# Interface mutations in a minibinder against a Tateyamaria AsnC family regulator

The target was an AsnC family transcriptional regulator from Tateyamaria, and the sequence used may represent a single domain of it. The site comprised a β-strand available for backbone pairing, a neighbouring helix and the adjoining loops.

Target sequence: MTTCVFIQIRCRPGSTYKVAEEIALREIHSELYSTSGDYDLLMKVYIPEGQDVGKYINDELLDIQGIERSLTTMTFKVF

Starting minibinder, 91 residues: GELVERVVDEGAGIEVEVRAKRRGDRVRTNTVVRRPGKEPVFASRLIEPDDVVALDQIADFHIAMAPEAAPVIREARRRLERIVQAVAAAQ

Folding the sequences together gives this model.
């Protein structure tokens, strides 16, 4: 069972496109979008089976410069 | 492997860049709208090569974020479709 998660990313001012390019280069995402509001990017990721979600996301984002914070939202197959 | 198209409105300083690259039986699309004095608007999606709804959704997203770029985005959407089909067929 593959887990789908959404990550909202807030970037340092002026860094959003650099962060977006790095994520795009790494191709860890299914979808990535610029957003307005309190966060700057929305990323959709399918987590490989058998991986800890928090660790997987933290490991993938750990060395990307320009991220101020991130918020991971889990999804469930109910709706 | 990667195809790139750029559509430019020189008078307004608006540029839309679309990229497509084959990834197995799907296509990675990367799209960006650049406008003077504003942050770029970016979308990256992995799509099926015949998924016209996804192409429309990508264009609609960019238009919602940058409505002044709508004519340039509509042209870029047409070009994105062509390069998506081209990279999918290149085997």
């Amino acid at each position: 069972m593959t887990t789908c998660v959404f990550i909202q990313i807030r970037c340092r001012p002026g860094s959003t496109y650099k962060v977006a390019e790095e994520i795009a280069l790494r191709e860890i995402h299914s979808e990535l979008y610029s957003t307005s509001g309190d966060y700057d990017l929305l990323m959709k990721v399918y987590i490989p089976e058998g991986q800890d979600v928090g660790k997987y996301i933290n490991d993938e984002l750990l060395d990307i410069q320009g991220i101020e914070r991130s918020l991971t939202t889990m999804t469930f197959k109910v709706f | 492997g990667e195809l790139v198209e750029r559509v430019v409105d020189e008078g307004a300083g608006i540029e839309v860049e679309v990229r497509a690259k084959r990834r197995g039986d799907r296509v990675r699309t990367n799209t960006v709208v650049r406008r003077p004095g504003k942050e770029p608007v970016f979308a990256s999606r992995l799509i099926e090569p015949d998924d016209v709804v996804a192409l429309d959704q990508i264009a609609d997203f960019h238009i919602a974020m940058a409505p002044e770029a709508a004519p340039v985005i509509r042209e870029a959407r047409r070009r994105l479709e062509r390069i998506v089909q081209a990279v999918a067929a290149a085997q």

In the starting design, the binder's fourth strand paired with the target strand, through backbone hydrogen bonds from binder Phe42 and Ser44 to target Ser34 and Leu32. Surrounding binder side chains met target Tyr17 on the helix, Tyr33 on the strand, and Glu27 and His29 in a loop.

All structures and outcomes described here were predicted computationally, and none was checked by experiment. Each mutant was made from, and compared with, the best design so far, termed the incumbent.

## 1. R23Y+V32I+S44T+F61L

Binder Arg23 had formed a salt bridge with target Glu27, Val32 had touched Tyr17, Ser44 had hydrogen-bonded to His29 and Leu32, and Phe61 had rested against Tyr33 and Ser34. Predicted affinity decreased sharply, and the starting design was kept. No reliable pose emerged, so the loss could not be traced to a particular contact or mutation.

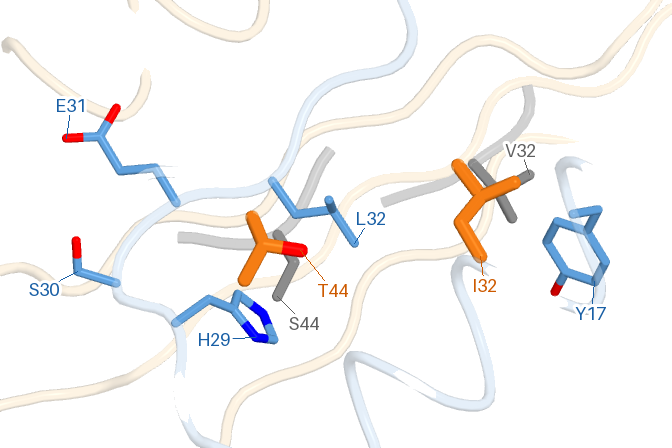
Binder S44T and V32I near target Tyr17, His29 and Leu32, with old side chains in gray, new ones in orange and target residues in blue. These views use one predicted model apiece and draw its polar contacts as dashes; the description keeps to bonds found in a majority of the models.

## 2. V32T+L46K+F61K+M65Q

Four hydrophobic binder residues became polar or charged. Val32 had contacted target Tyr17, Leu46 had grazed Ser30, and Phe61 and Met65 together had covered Tyr33 through Thr35. Predicted binding was much weaker, and the binder could not be placed with confidence. Removing so much nonpolar surface at once may have undermined the packing.

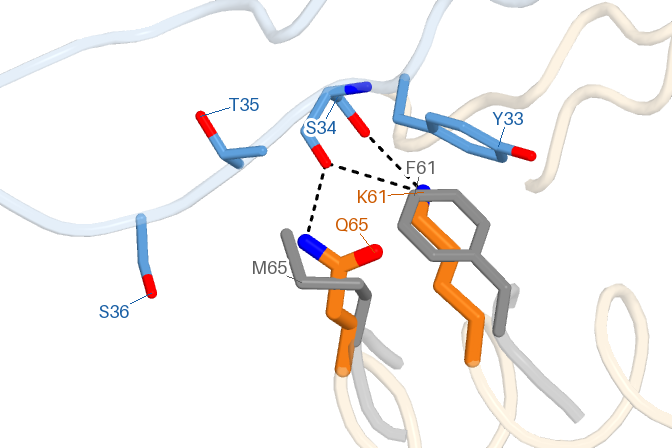
Binder F61K and M65Q beside target Tyr33, Ser34, Thr35 and Ser36.

## 3. R23E+E39R+P40M

Binder Arg23 had paired with target Glu27, while the loop residues Glu39 and Pro40 had brushed target Gly14 and leaned on Tyr17, respectively. The result was a predicted loss of affinity.

Binder Met40 reached target Thr16 as well as Tyr17, and Arg39 skimmed Ser36. Glu23 put a negative charge beside target Glu27, which gained a salt bridge to binder Lys21 but lost the one to Arg28. Hydrogen bonds from binder Arg28 to target Ser30 and from Arg34 to Tyr17 also disappeared. Charge repulsion was a plausible cause, though it was not isolated.

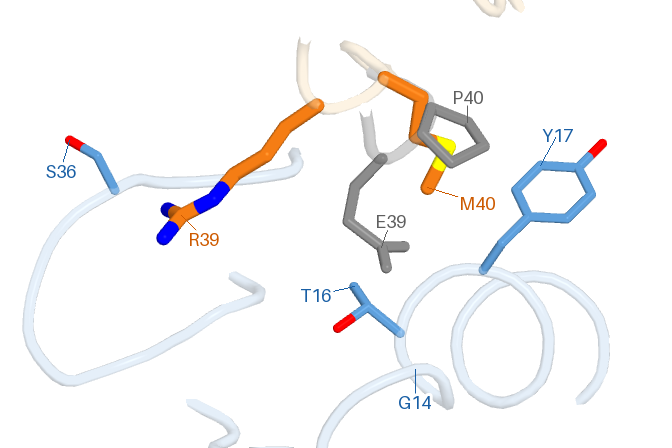
Binder P40M and E39R with target Gly14, Thr16, Tyr17 and Ser36.

## 4. K21R+V52E+Q85E

Binder Lys21, on the second strand, and the helical residues Val52 and Gln85 had made no lasting target contact. Predicted affinity was essentially unchanged, and the mutations were dropped. Arg21 formed a salt bridge with target Glu27, while both new glutamates stayed clear of the interface. Already paired with binder Arg23 and Arg28, Glu27 perhaps had little to gain from another partner.

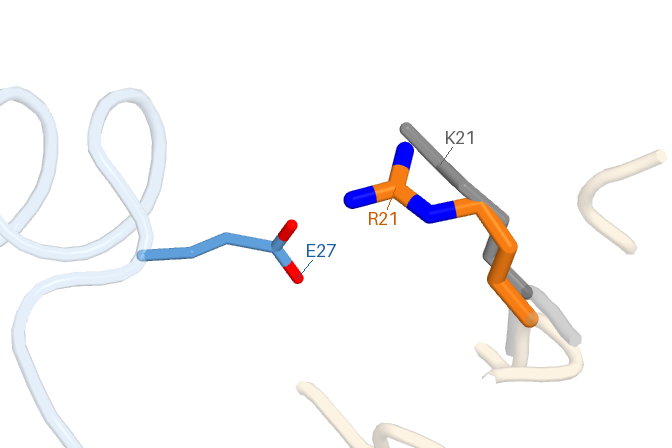
Binder K21R and target Glu27.

## 5. F42W

Binder Phe42 had nestled against target Tyr17, Ala20 and Leu32, with its backbone bonded to Ser34. This mutant left predicted binding about the same and was not retained. Trp42 preserved the backbone bonds and extended along the target helix to Glu21 and Ala24, but gave up Leu32. The new contacts may simply have offset the lost one.

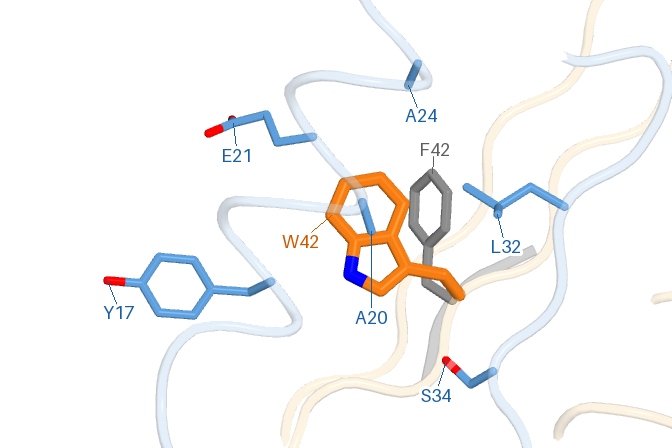
Binder F42W among target Tyr17, Ala20, Glu21, Ala24 and Leu32.

## 6. F61H

From the binder's first helix, Phe61 had lain against target Tyr33 and Ser34. Predicted affinity increased, and this mutant became the incumbent.

His61 still contacted target Tyr33 and now hydrogen-bonded to the backbone of Ser34. Binder Arg45 also gained a hydrogen bond to Tyr33. Histidine probably suited this spot because it offered both a flat ring for the tyrosine and a polar nitrogen for the target backbone, which a phenyl ring could not supply.

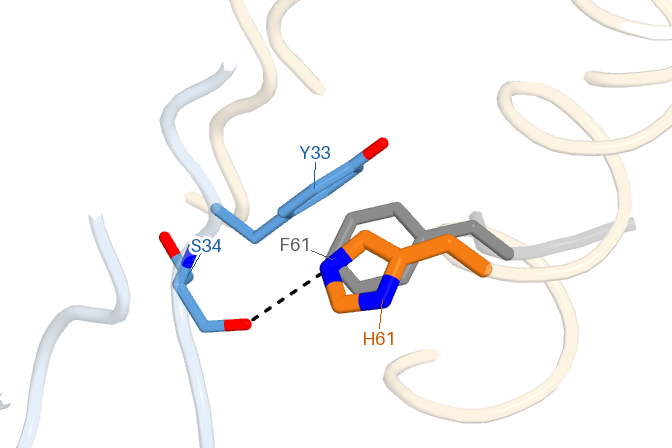
Binder F61H next to target Tyr33 and Ser34.

## 7. F42L

Leucine replaced the ring of binder Phe42, which had touched target Tyr17, Ala20 and Leu32. Predicted binding was weaker. Leu42 kept those partners and the backbone bonds to target Ser34, so the contacts alone did not explain the loss. A smaller, nonaromatic side chain may have filled the space between helix and strand less snugly.

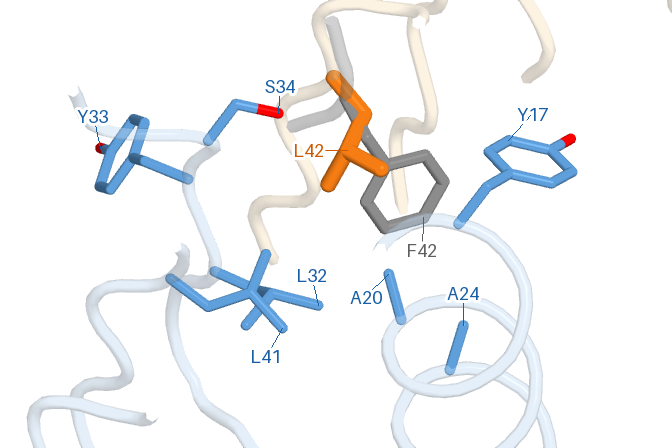
Binder F42L with target Tyr17, Ala20, Leu32 and Ser34.

## 8. V53A

Val53, in the binder's first helix, had no persistent contact with the target. Shortening it made no appreciable difference to predicted affinity, and the incumbent stood. Ala53 likewise lay outside the interface, which probably accounted for the tolerance.

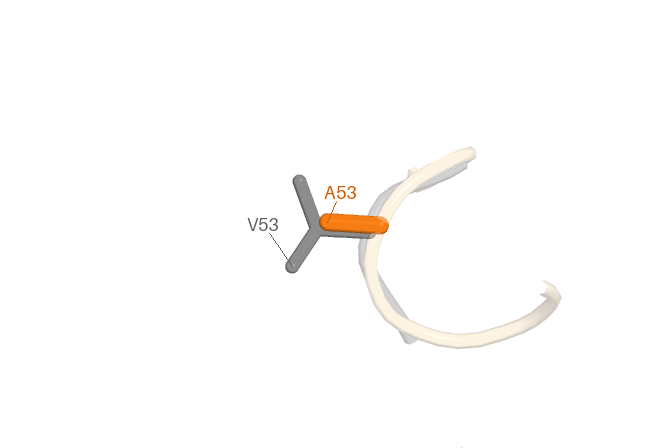
Binder V53A, with no target residue near enough to be drawn.

## 9. R34E+E39G+A43P+S44N

Binder Arg34 had hydrogen-bonded to target Tyr17, and Glu39 had lightly touched Gly14 and Tyr17. On the pairing strand, Ala43 had met target Tyr33, and Ser44 had bonded to His29 and Leu32. A large predicted loss followed, with no dependable model of the complex. Proline lacks a backbone NH and fits β-strands poorly, so A43P may have distorted the pairing, although any of the mutations could have contributed.

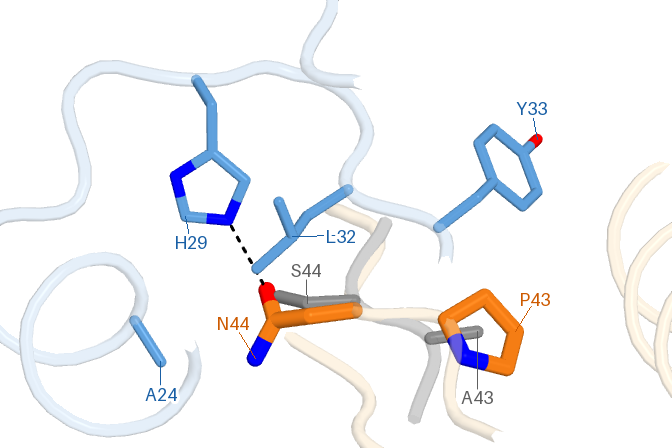
Binder S44N and A43P near target Ala24, His29, Leu32 and Tyr33.

## 10. R23F+R28E+F42H+A43V

Both binder arginines had formed salt bridges with target Glu27, and Arg28 had also held His29. Binder Phe42 had contacted target Tyr17, Ala20 and Leu32, and Ala43 had touched Tyr33. Predicted binding was far weaker, and the pose was uncertain. Stripping both positive charges from around Glu27 while adding a negative one seemed a likely contributor, but could not be separated from the other mutations.

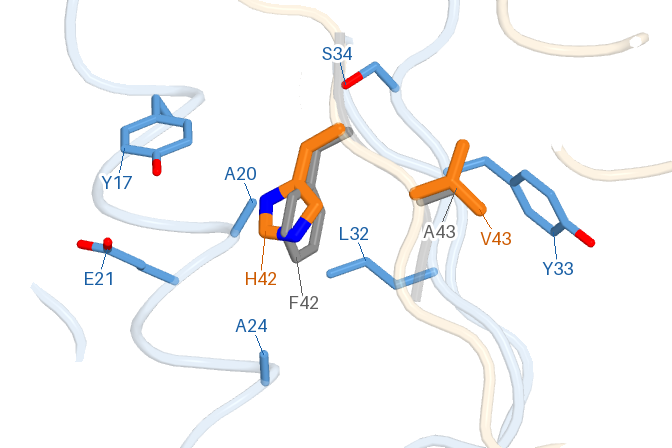
Binder F42H and A43V with target Tyr17, Ala20, Leu32 and Tyr33.

## 11. P40H+F42M+S44Q+R45Y

Binder Pro40 and Phe42 had both pressed against target Tyr17, Ser44 had bonded to His29 and Leu32, and Arg45 had made a salt bridge to Glu31 and a hydrogen bond to Tyr33. Predicted affinity decreased greatly. Without a trustworthy pose, it could only be inferred that the pairing strand and its preceding loop tolerated this combination poorly.

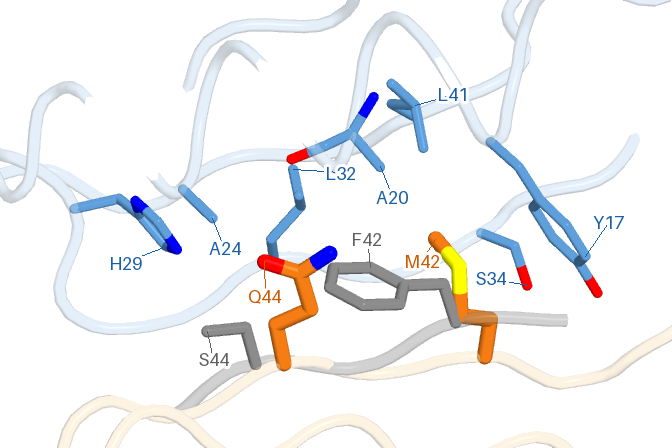
Binder F42M and S44Q near target Tyr17, Ala20, His29 and Leu32.

## 12. E39K+F42W+A43V

Binder Glu39 had only grazed target Gly14 and Tyr17, Phe42 had sat against Tyr17, Ala20 and Leu32, and Ala43 had touched Tyr33. Predicted binding was stronger, and all three mutations joined F61H in the incumbent.

Lys39 formed a salt bridge with target Asp40, hydrogen-bonded to the Thr35 backbone and contacted Thr16. Trp42 exchanged target Leu32 for Glu21 and Ala24, while Val43 stayed on Tyr33. Binder Val41 gained contact with target Ser34, and Leu46 lost a backbone bond to Ser30. Since F42W alone had been neutral earlier, the gain plausibly involved the new charge pair, valine's preference for strands, or cooperation among the mutations.

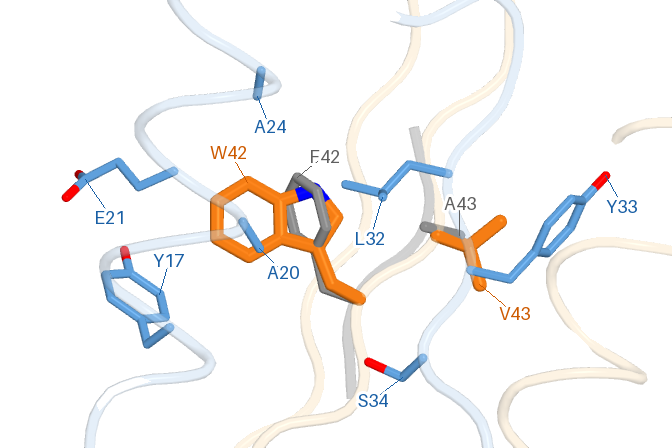
Binder F42W and A43V with target Tyr17, Ala20, Glu21, Ala24 and Tyr33.

## 13. K38R+W42F+Q91H

Binder Trp42 had spanned target Tyr17, Ala20, Glu21 and Ala24, whereas Lys38 and Gln91 had no stable target partners. The mutant showed a predicted loss of affinity.

Phe42 regained target Leu32 but missed Glu21, and Arg38 and His91 stayed unengaged. Binder Lys39 lost its bond to target Thr35 and Val41 left Ser34, although Leu46 recovered its backbone bond to Ser30. Tryptophan may therefore have helped support the contacts around Lys39 in this background, but its reversal was not tested alone.

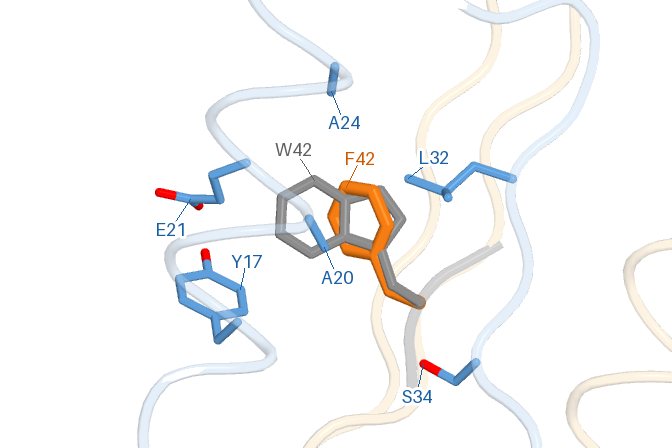
Binder W42F among target Tyr17, Ala20, Glu21, Ala24 and Leu32.

## 14. E17H+V32A+V43K+M65L

Target Tyr17 had been touched faintly by binder Glu17 and more fully by Val32. Binder Val43 had met target Tyr33, and Met65 had covered Ser34 and Thr35. The predicted loss was large, and no well-defined complex was obtained. Packing may have suffered around both target tyrosines, though no single mutation could be blamed.

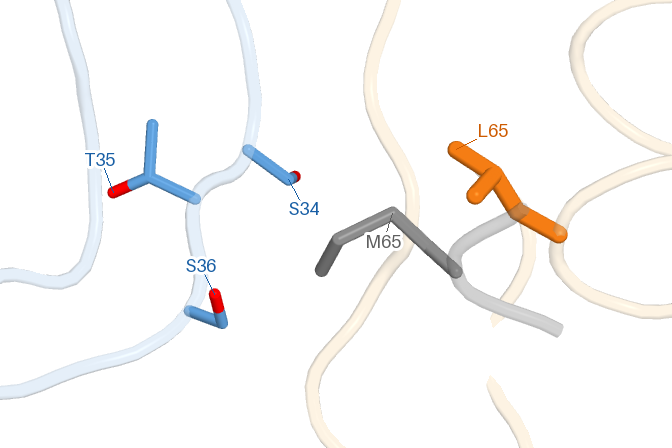
Binder M65L beside target Ser34, Thr35 and Ser36.

## 15. R23N+V43K+S44E+M65F

Binder Arg23 had paired with target Glu27, Val43 had contacted Tyr33, Ser44 had bonded to His29 and Leu32, and Met65 had lain over Ser34 and Thr35. Predicted binding became much weaker, with the binder's placement unresolved. Removing a positive charge and adding a negative one near target Glu27 may have been costly. V43K also recurred from the preceding mutant, but again was not isolated.

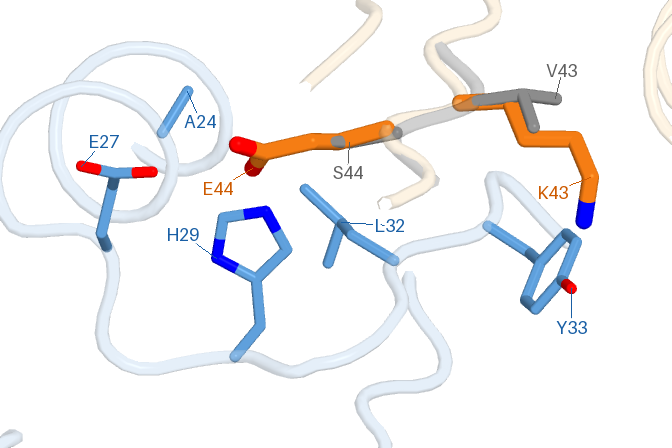
Binder S44E and V43K, laid onto the incumbent's pose, with target Glu27, His29, Leu32 and Tyr33.

## 16. G11A+K38R+E48R+I63R

Gly11, Lys38 and Glu48 lay in binder loops and Ile63 in the first helix, all without sustained target contact. Predicted affinity increased, and the four mutations were carried forward. None of the new residues engaged the target steadily either, so contacts did not explain the gain. Added positive charge or a stiffer loop might have helped indirectly.

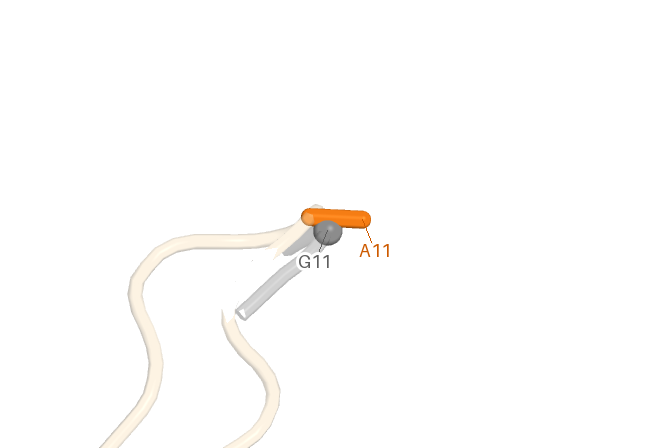
Binder G11A, with no target residue within drawing range.

## 17. K21R+R28N+N30Y+R34P

Binder Arg28 had formed a salt bridge with target Glu27 and hydrogen bonds with His29 and Ser30, while Arg34 had bonded to and rested on Tyr17. Binder Lys21 and Asn30 had marginal contacts with target Glu27 and Ala24, respectively. There was a steep decrease in predicted affinity, and no credible pose. Likely contributors included the loss of both long arginine side chains and a proline within the binder's third strand.

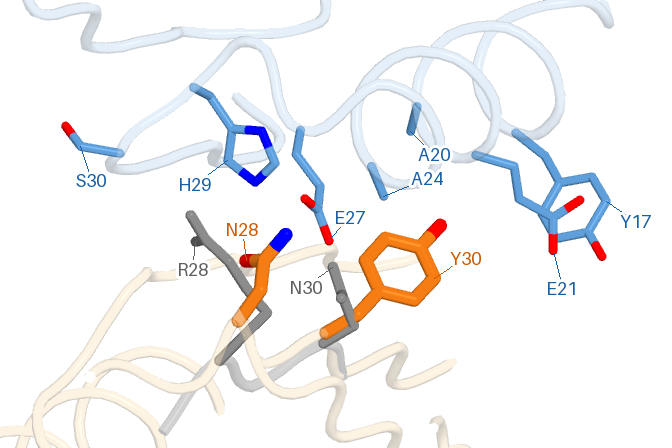
Binder R28N and N30Y near target Ala24, Glu27, His29 and Ser30.

## 18. S44Q

Binder Ser44 had hydrogen-bonded to target His29 and paired its backbone with Leu32. With glutamine there, predicted binding was weaker.

Gln44 kept both bonds, added one to the backbone of target Ala20, and contacted Ala24 and Leu32. Binder Leu46 also regained its backbone bond to target Ser30. However, binder Arg28 lost its packing and side-chain hydrogen bond with target His29, along with its bond to the Ser30 backbone. The longer side chain probably disturbed Arg28, at a cost that its own new contacts did not repay.

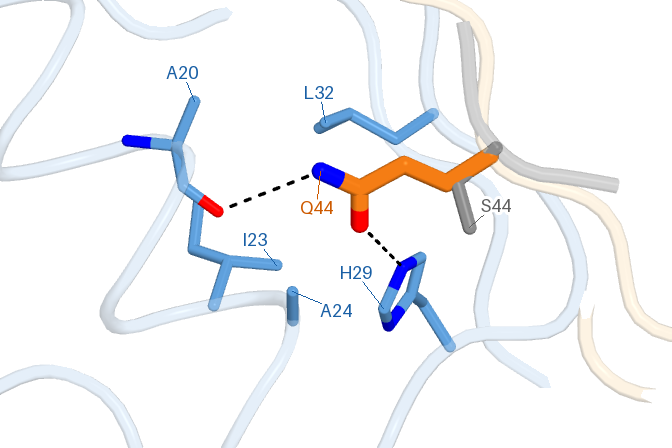
Binder S44Q with target Ala20, Ile23, Ala24, His29 and Leu32.

## 19. E10R+V33A+V53A

Binder Glu10 in a loop, Val33 in the third strand and Val53 in the first helix had no consistent target contacts. Predicted affinity remained about level, and the incumbent was retained. The replacements made no such contacts either, in keeping with a minor role for these positions.

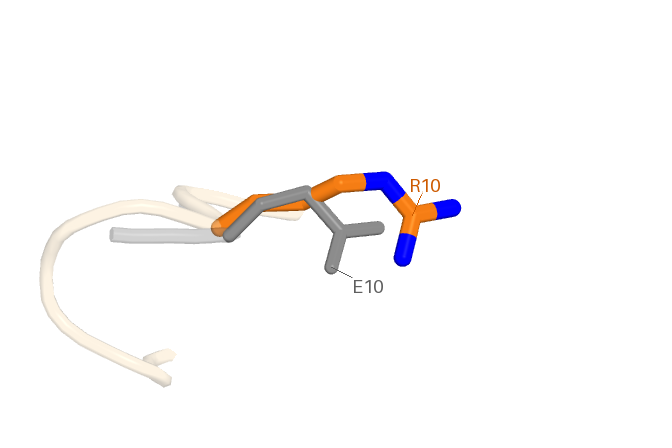
Binder E10R, with no target residue close enough to appear.

## The final design and the target's preferences

Mutant 16 was the best design overall, carrying G11A+K38R+E39K+F42W+A43V+E48R+F61H+I63R. Its predicted binding was far stronger than that of the starting design, and its interface was modelled with confidence.

Final sequence: GELVERVVDEAAGIEVEVRAKRRGDRVRTNTVVRRPGRKPVWVSRLIRPDDVVALDQIADHHRAMAPEAAPVIREARRRLERIVQAVAAAQ

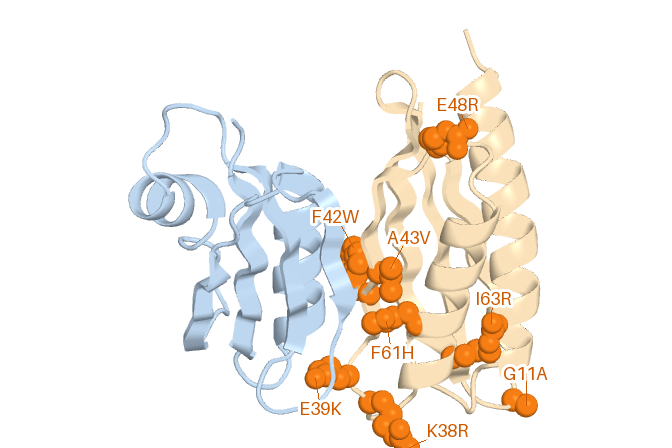
The final complex, with the target in pale blue, the binder in pale orange and side chains that differ from the start as orange spheres.

The predictions favored a binder strand paired through positions 42 and 44 with the backbone of target Ser34 and Leu32. Position 42 was best served by a large aromatic residue against the target helix: leucine fell short of phenylalanine, while tryptophan matched it initially and appeared preferable alongside Lys39 and Val43. At position 44, small, polar serine was preferred to glutamine, apparently because it left room for binder Arg28.

Around this core, the favored design placed binder Arg23 and Arg28 against target Glu27, and Lys39 against Asp40. Binder Val32, Arg34 and Pro40 surrounded target Tyr17, while Val43, Arg45 and His61 met target Tyr33, and Met65 covered Ser34 through Ser36. Histidine at 61, a ring that could also hydrogen-bond, gave the only predicted gain attributable to one mutation.

The predictions argued against acidic residues near target Glu27, prolines in the binder's interface strands, and wholesale replacement of the packing around the two target tyrosines, although these cautions rested on combined mutations. Extra contacts were not enough in themselves, particularly where they came at the expense of the hold of binder Arg28 on target His29 and Ser30.